# Nanobody design against UPF0125 protein F4219_06165

The target is UPF0125 protein F4219_06165 from a Gammaproteobacteria bacterium.

Target sequence: MRVNVVYAVVGQAWEVDLECPTGTRVIEAVELALEENEFKEVELKGEETFAVWNEVVRRSHVLQDGDRLEILRDLVVSPMERRRMYAKLNKPDPD

Starting nanobody, numbered sequentially along the chain: QVQLVESGGGLVQAGGSLRLSCAASGSTFPILSLGWYRQAPGKQREVVATSVSGGITKYADSVKGRFTISRDNDKNTVDLQMNNLKPEDTADYYCRARPLDDYYTSDAYWGQGTQVTVSS

Backbone model:
């Protein structure tokens, strides 16, 4: 199963293609991506939002073949906005 | 606080085998990833093999087919079976763990290392 993982901040982005098993979740794909040379400079701060094809997802979201997983840090969102984003998914805020 | 205890390093002839073991303790969470890194003198530390939750494993290209990682989630242990060892496998081998948490804020933890020397 092939997944493209992107980490983006203002003015810079890192990108890697992963080969991972069917049933791989977002949290596992992020860990795998952080071990790639392309992501050597990437350091997560714990404030990141995860999205697949521009839709916010939980860390437990199961990825599909060909998915583009986005790790977004420079999105500054209030706790209210974050709750609204996860309410759209009918799921609890992971934070 | 996660603590890592490594064992199994030593001196072995080329073509030989070693089994490294690492036990993780002190975590109140399941461990997201448990794995092995190595560092040869004058080189950067590199990933050797990682076991990630969900039964996911990853190997460096240089060790595929020779090394096998295995993980016991009940004991929070990870072993690395190293077969057909080569002199270029000579390095300090480090156990690494990252706890699973809801916020993905925990730093990875490192063991003290165990030396593997492969003589030609």
């Amino acid at each position: 199963m092939r997944v493209n993982v992107v980490y983006a901040v203002v003015g810079q982005a890192w990108e890697v293609d992963l080969e991972c098993p069917t049933g791989t979740r977002v949290i596992e794909a992020v860990e795998l991506a952080l071990e790639e040379n392309e992501f050597k400079e990437v350091e997560l701060k714990g404030e990141e939002t995860f999205a697949v094809w521009n839709e916010v997802v939980r860390r437990s979201h199961v990825l599909q073949d060909g998915d583009r997983l986005e790790i977004l840090r420079d999105l500054v969102v209030s706790p209210m906005e974050r709750r609204r984003m996860y309410a759209k998914l009918n799921k609890p805020d992971p934070d | 606080q996660v603590q890592l205890v490594e064992s199994g390093g030593g001196l072995v002839q080329a073509g030989g085998s070693l089994r490294l073991s690492c036990a993780a303790s002190g975590s109140t969470f399941p461990i997201l990833s448990l794995g092995w890194y190595r560092q040869a003198p004058g080189k950067q530390r590199e990933v050797v093999a990682t076991s990630v939750s969900g039964g996911i494993t990853k190997y460096a290209d240089s060790v595929k087919g020779r090394f096998t990682i295995s993980r016991d989630n009940d004991k929070n242990t990870v072993d690395l079976q190293m077969n057909n060892l080569k002199p270029e496998d000579t390095a300090d081998y480090y156990c690494r763990a990252r706890p699973l948490d809801d916020y993905y804020t925990s730093d990875a933890y490192w063991g003290q290392g165990t030396q593997v020397t492969v003589s030609s």

All structures and binding outcomes here are computed predictions, not experimental measurements.

## Variant 1

Gly54Asp + Ile56Tyr, both in CDR2, makes a far poorer predicted binder than the starting design, the initial baseline. Ile56 packs against target Pro21, Thr24, Glu28 and Leu32, while Gly54 grazes target Glu28. The variant has no reliable pose. Tyrosine may fit the isoleucine's site badly, and aspartate may repel the glutamate.

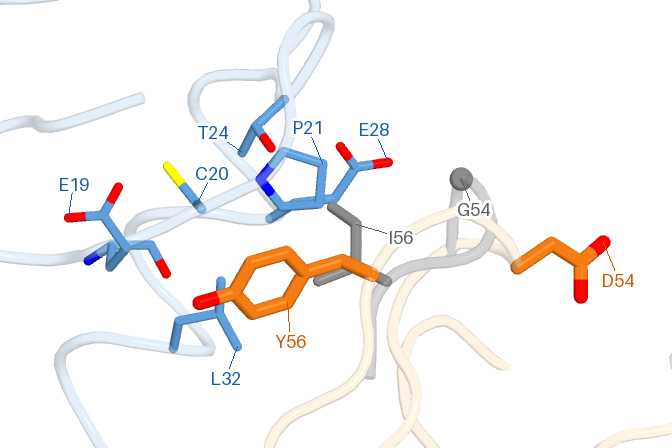
Ile56Tyr and Gly54Asp overlaid on the baseline pose near target Pro21, Thr24, Glu28 and Leu32, with old side chains gray, new ones orange and target residues blue. The close-ups each come from a single predicted structure, whose polar contacts are dashed; the text goes by what most predictions agree on, which may be fewer bonds.

## Variant 2

With Ser53Thr + Tyr104Phe, predicted affinity rises sharply. In CDR2, Thr53 keeps serine's hydrogen bond to target Glu28 and adds packing, plausibly through its extra methyl group. In CDR3, Tyr104 packs against target Ile27, Val30, Leu34 and Leu44 and hydrogen-bonds to Glu31. Phe104 gives up that bond and sits against target Leu44 and Phe50, a nonpolar setting that may suit the plain ring. Either substitution could drive the gain, and both enter the baseline.

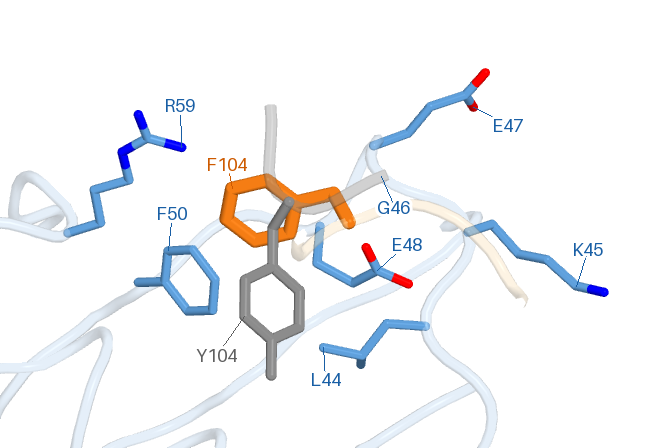
Tyr104Phe beside target Leu44, Gly46 and Phe50.

## Variant 3

Leu32Tyr + Val52Asn + Ile56Leu is predicted to impair binding severely. In the baseline, CDR1 Leu32 rests on target Ile27 and Glu31, Val52 on target Glu28, and Ile56 on the patch around target Pro21. The complex is now too uncertain to assign contacts, perhaps because three aliphatic packing residues change shape or polarity at once.

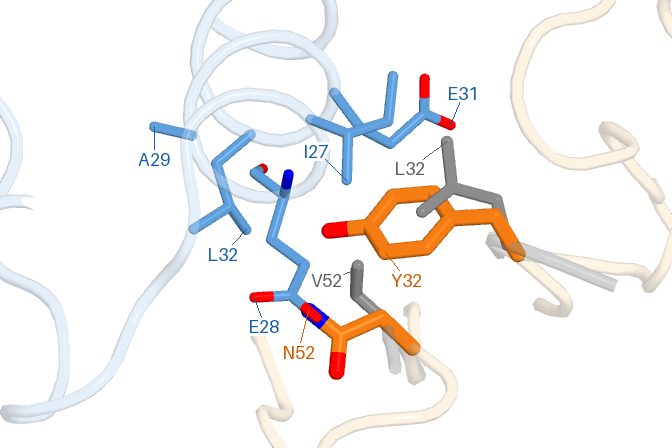
Leu32Tyr and Val52Asn overlaid on the baseline pose near target Ile27, Glu28 and Glu31.

## Variant 4

For Ile56Gln + Phe104Leu + Ser106Lys, predicted affinity is much lower, and no dependable pose emerges. Glutamine puts a polar amide where Ile56 packs, and leucine removes the ring that meets target Leu44 and Phe50. Ser106 has no stable contact to lose, so disturbed packing is the likelier cause.

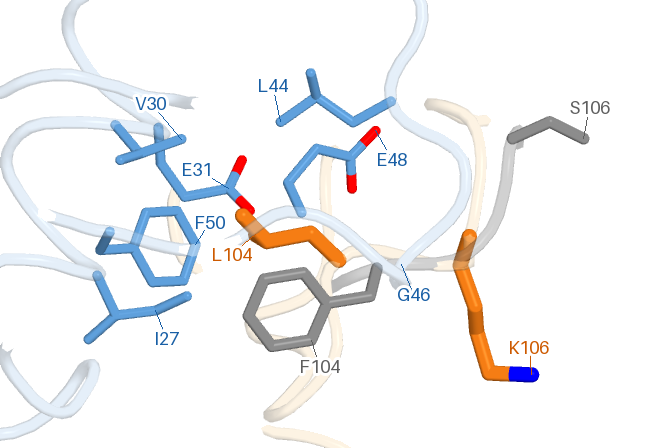
Phe104Leu and Ser106Lys with target Ile27, Val30, Leu44 and Phe50.

## Variant 5

Leu32Ser + Arg98Phe greatly reduces predicted binding. Both original residues contact target Glu31, the leucine by packing and the CDR3 arginine also through a salt bridge. The variant's placement is uncertain, but serine offers little nonpolar surface and phenylalanine cannot pair with a charge.

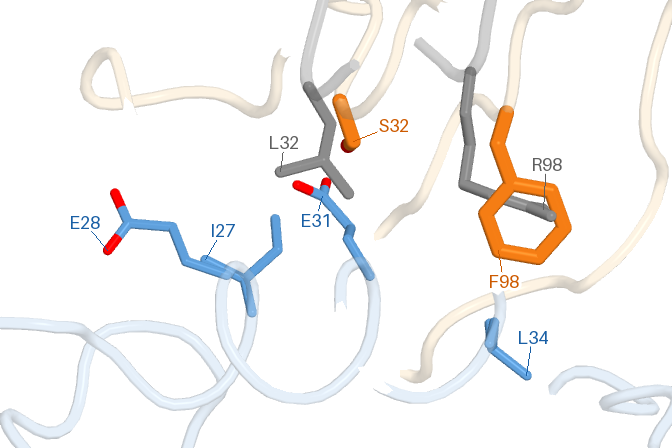
Leu32Ser and Arg98Phe near target Ile27 and Glu31.

## Variant 6

Lys58Arg + Tyr103Glu + Phe104Leu is a poorer predicted binder. In CDR2, Arg58 preserves lysine's salt bridge to target Glu36 and its packing on target Leu32. Glu103, like the tyrosine, only brushes target Arg59. Leu104 keeps target Phe50 but trades Leu44 for Ile27 and Val30. Binder Asp101 and Ser106 gain contacts, but binder Arg96 loses its salt bridge to target Glu35, which may outweigh them.

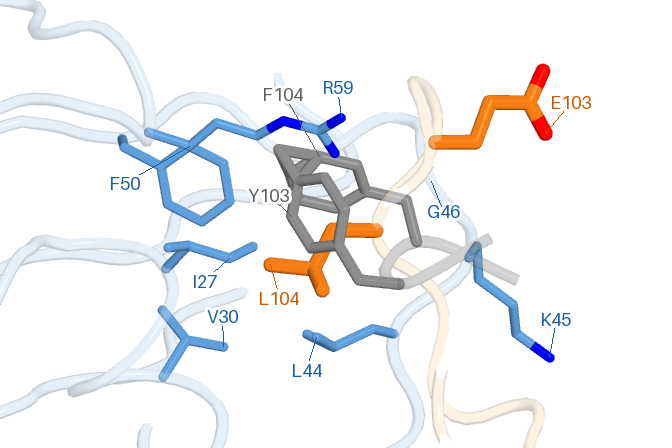
Phe104Leu and Tyr103Glu with target Ile27, Val30, Phe50 and Arg59.

## Variant 7

Predicted affinity falls steeply with Gly54Leu + Leu100Met. Both positions go from marginal contact to packing, Leu54 against target Glu28 and CDR3 Met100 against target Ile27. These contacts do not explain the drop. One possibility is that CDR2 needs glycine's backbone freedom, since Variant 1 also replaces Gly54.

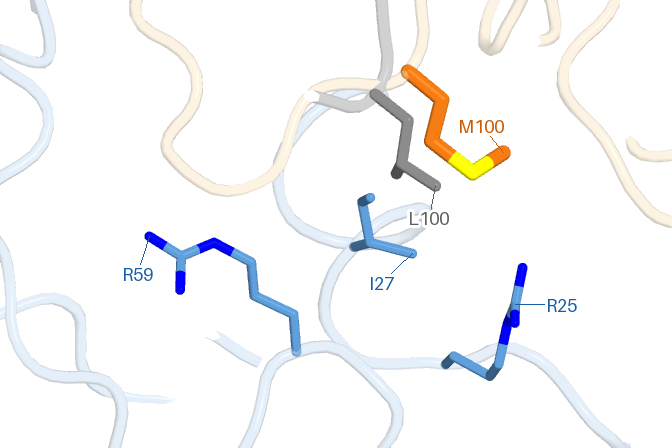
Leu100Met near target Arg25, Ile27 and Arg59.

## Variant 8

Ile56Leu + Tyr103Phe + Phe104Leu gives much lower predicted affinity and no trustworthy pose. All three look conservative, and Tyr103 hardly contacts the target. However, leucine branches differently from Ile56 and lacks the flat face of Phe104, so hydrophobicity alone may not be enough at these packing sites.

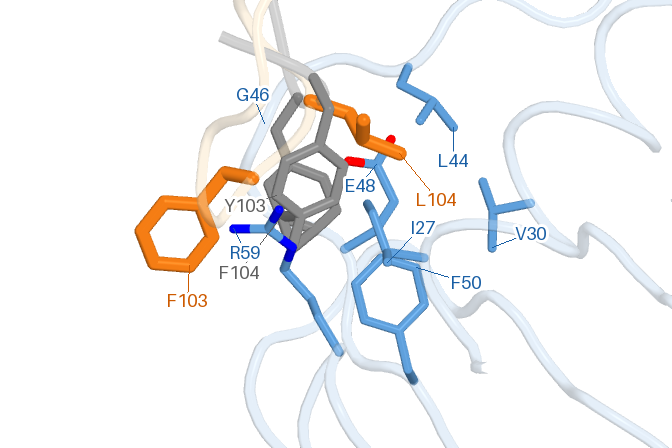
Phe104Leu and Tyr103Phe with target Leu44, Phe50 and Arg59.

## Variant 9

Under Ser33Lys + Thr53Asn + Tyr103Gly, predicted binding is strongly reduced. The baseline's Ser33, in CDR1, and Thr53 hydrogen-bond to target Glu31 and Glu28, respectively. No convincing complex is modelled. Lysine complements the acidic helix in charge, but may be too long to replace a closely packed hydroxyl.

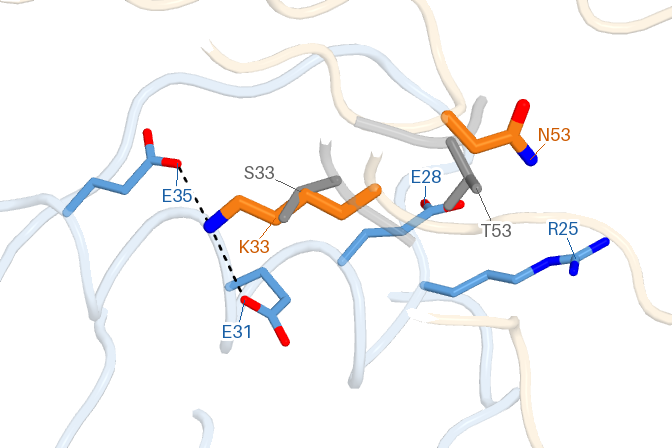
Ser33Lys and Thr53Asn near target Glu28, Glu31 and Glu35.

## Variant 10

Arg98Lys + Thr105Ser + Ser106Asn, all in CDR3, is a much poorer predicted binder. Lys98 retains the salt bridge to target Glu31 but loses arginine's packing there. Position 105 remains peripheral, while Asn106 gains a hydrogen bond to the target Val42 backbone and packs on target Glu43. Charge alone may be insufficient at position 98, though the contacts hardly account for so large a loss.

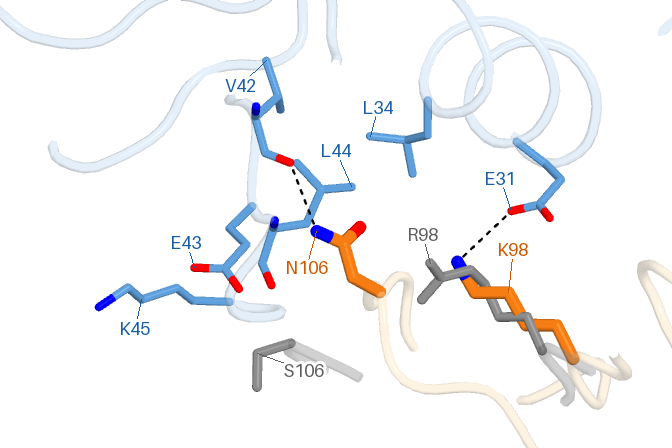
Arg98Lys and Ser106Asn with target Glu31, Val42 and Glu43.

## Variant 11

Ile31Pro + Tyr103Asp + Asp107Glu leaves predicted binding essentially unchanged. CDR1 position 31 makes no lasting contact with either side chain, and Asp103 only skims target Gly46 and Arg59. Glu107 avoids the like-charge approach of Asp107 to target Glu43, with no net benefit. These positions seem tolerant, and the baseline stays.

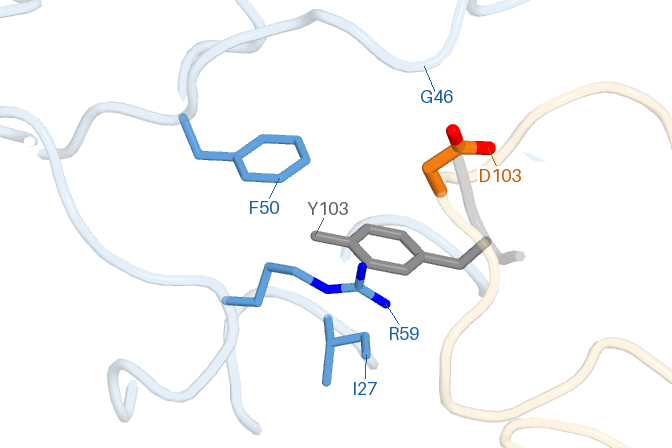
Tyr103Asp near target Gly46 and Arg59.

## Variant 12

Leu32Phe + Phe104Tyr + Thr105Glu is predicted to impair binding heavily, and the pose is unresolved. Phenylalanine adds bulk where Leu32 meets target Ile27 and Glu31, and glutamate adds charge beside target Lys45 and Gly46. Tyr104 is accommodated in the starting design, so its return is unlikely to be the whole explanation.

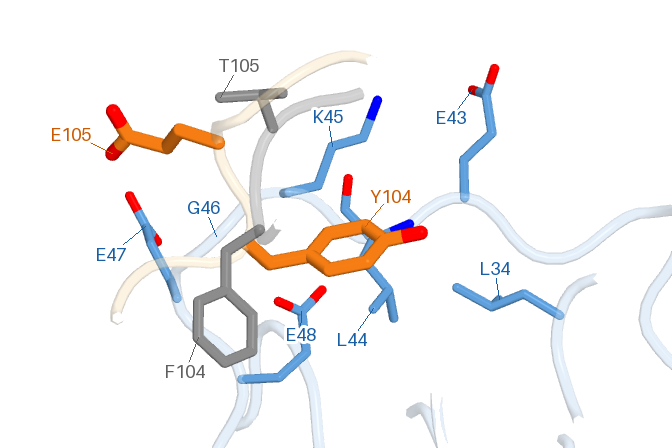
Phe104Tyr and Thr105Glu overlaid on the baseline pose near target Leu44, Lys45 and Gly46.

## Variant 13

With Phe104Ile + Ser106Thr, predicted affinity is lower. Ile104 keeps target Leu44 and picks up Ile27 and Val30, but loses Phe50. Position 106 has no persistent contact before or after, which points to the missing aromatic ring as the probable cause.

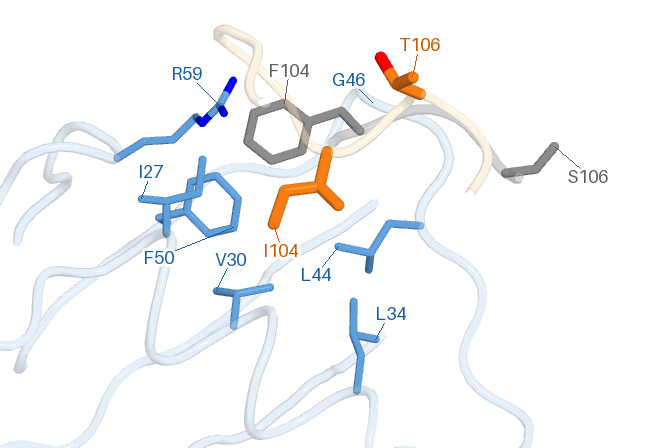
Phe104Ile and Ser106Thr with target Ile27, Val30, Leu44 and Phe50.

## Variant 14

Leu32Ala + Val52Leu + Tyr103Phe makes predicted affinity fall a long way. No pose can be assigned with confidence. Alanine may leave a gap against target Ile27 and Glu31, while leucine could crowd the site where Val52 meets target Glu28. Position 103 has little contact to lose.

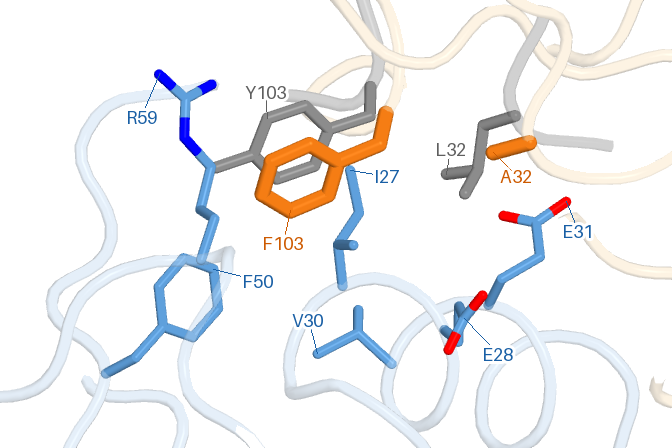
Tyr103Phe and Leu32Ala with target Ile27, Glu31 and Arg59.

## Variant 15

Thr53Lys + Ile56Phe + Tyr103Met yields a far poorer predicted binder, without a settled pose. Lysine removes the hydroxyl that bonds to target Glu28, and phenylalanine brings a ring to the Ile56 packing site. As in Variant 1, an aromatic residue may be too bulky there.

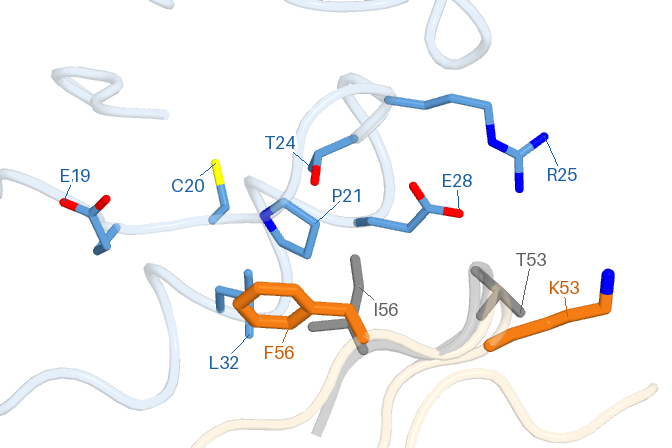
Ile56Phe and Thr53Lys near target Pro21, Thr24, Glu28 and Leu32.

## Variant 16

Predicted binding is greatly reduced by Thr53Leu + Arg98Ser. The variant cannot be placed reliably. Leucine has no side-chain donor for target Glu28, and serine cannot form a salt bridge with target Glu31, so two polar links to the same helix are probably lost.

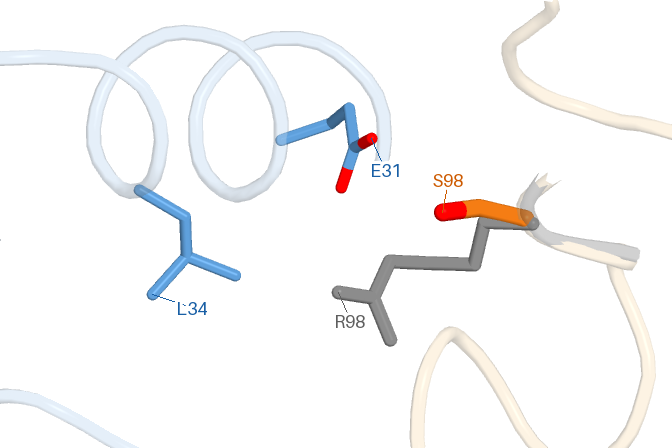
Arg98Ser overlaid on the baseline pose near target Glu31 and Leu34.

## Variant 17

Ser33Ala + Thr50Gly + Phe104Met lowers predicted affinity. Ala33 still packs on target Glu31 but cannot hydrogen-bond to it, and Gly50 in CDR2 loses threonine's hydrogen bond and packing with target Glu35. Met104 contacts target Ile27, Val30 and Phe50, leaving Leu44. New contacts from binder Asp101 and Ser106, as in Variant 6, apparently do not compensate.

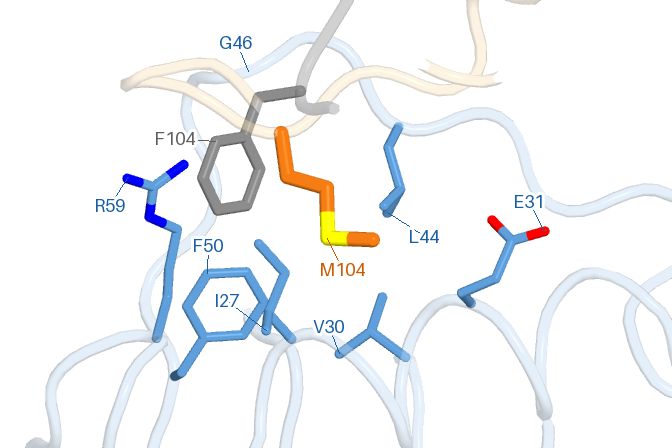
Phe104Met with target Ile27, Val30, Leu44 and Phe50.

## Variant 18

For Leu32Phe + Tyr103Asp + Phe104Tyr, predicted affinity is far lower and the binding mode is uncertain. Asp103 is tolerated in Variant 11, so suspicion falls on the pair shared with Variant 12. Phe32 may crowd target Ile27 and Glu31, and the Tyr104 hydroxyl may add a cost near target Leu44 and Phe50.

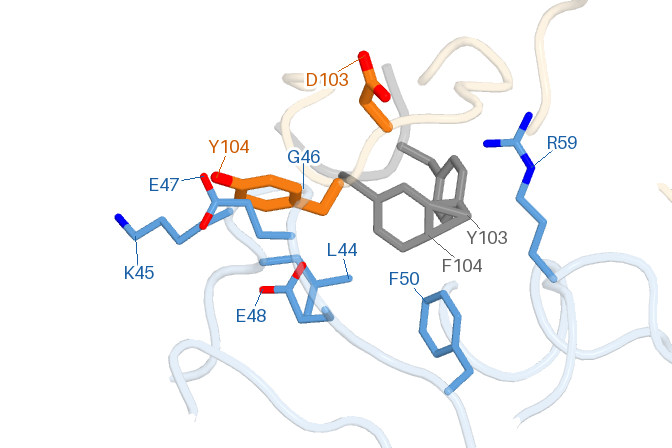
Phe104Tyr and Tyr103Asp overlaid on the baseline pose near target Leu44, Phe50 and Arg59.

## Variant 19

Ile31Leu + Tyr103Asp + Thr105Gly is predicted to improve binding. Position 31 still has no stable contact. Asp103 packs on target Gly46, where tyrosine only brushed Arg59, and Gly105 lightly touches target Leu44, Lys45 and Gly46. Binder Leu32 gains packing on target Glu28, and binder Asp107 no longer approaches target Glu43. Because Asp103 brings no net gain in Variant 11, glycine may help CDR3 settle, though its effect is not isolated. All three substitutions enter the baseline.

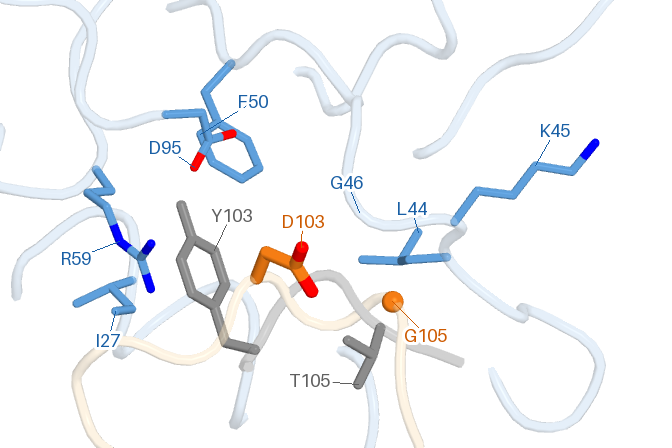
Tyr103Asp and Thr105Gly with target Leu44, Lys45, Gly46 and Arg59.

## Final design

Variant 19 is the best design overall. It carries Ile31Leu + Ser53Thr + Tyr103Asp + Phe104 in place of Tyr104 + Thr105Gly, has a confidently modelled interface, and is a far better predicted binder than the starting nanobody.

Final sequence: QVQLVESGGGLVQAGGSLRLSCAASGSTFPLLSLGWYRQAPGKQREVVATSVTGGITKYADSVKGRFTISRDNDKNTVDLQMNNLKPEDTADYYCRARPLDDDFGSDAYWGQGTQVTVSS

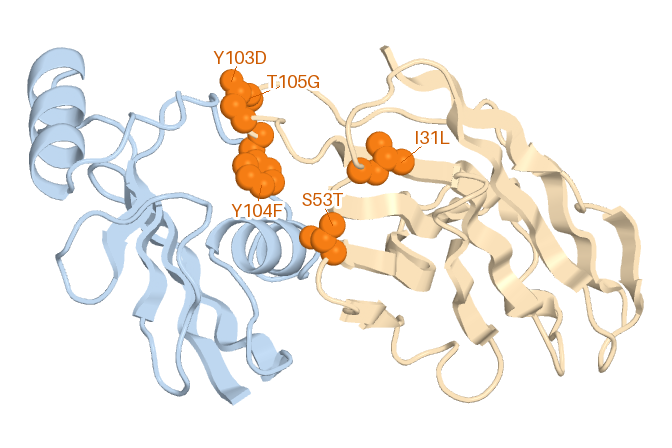
The final complex, with the target pale blue, the binder pale orange and side chains that differ from the start as orange spheres.

## What the target wants from a binder

The predictions favor short hydrogen-bond donors and positive charges along the target's acidic helix. Binder Thr53 bonds to target Glu28, Ser33 to Glu31, and Thr50 and framework Tyr37 to Glu35. Binder Arg96 forms salt bridges with target Glu31 and Glu35, Arg98 with Glu31, and Lys58 with Glu36.

They also favor closely fitted nonpolar residues: binder Leu32 against target Ile27, Val52 against Glu28, and Ile56 against Pro21, Thr24, Glu28 and target Leu32. Phenylalanine is preferred at binder position 104, where it finally packs on target Ile27, Val30, Glu31, Leu34 and Leu44. Nearby, the small binder residues Asp103 and Gly105 suit the target's Gly46 loop, and binder Leu100 and Asp102 make backbone hydrogen bonds with target Arg59.

The predictions disfavor replacing binder Leu32, Val52, Gly54, Ile56 or Arg98, putting long side chains at 33 or 53, and making 104 aliphatic. Binder positions 31, 103 and 107 appear more forgiving. Every substitution is tested in combination, so these single-position preferences remain inferences.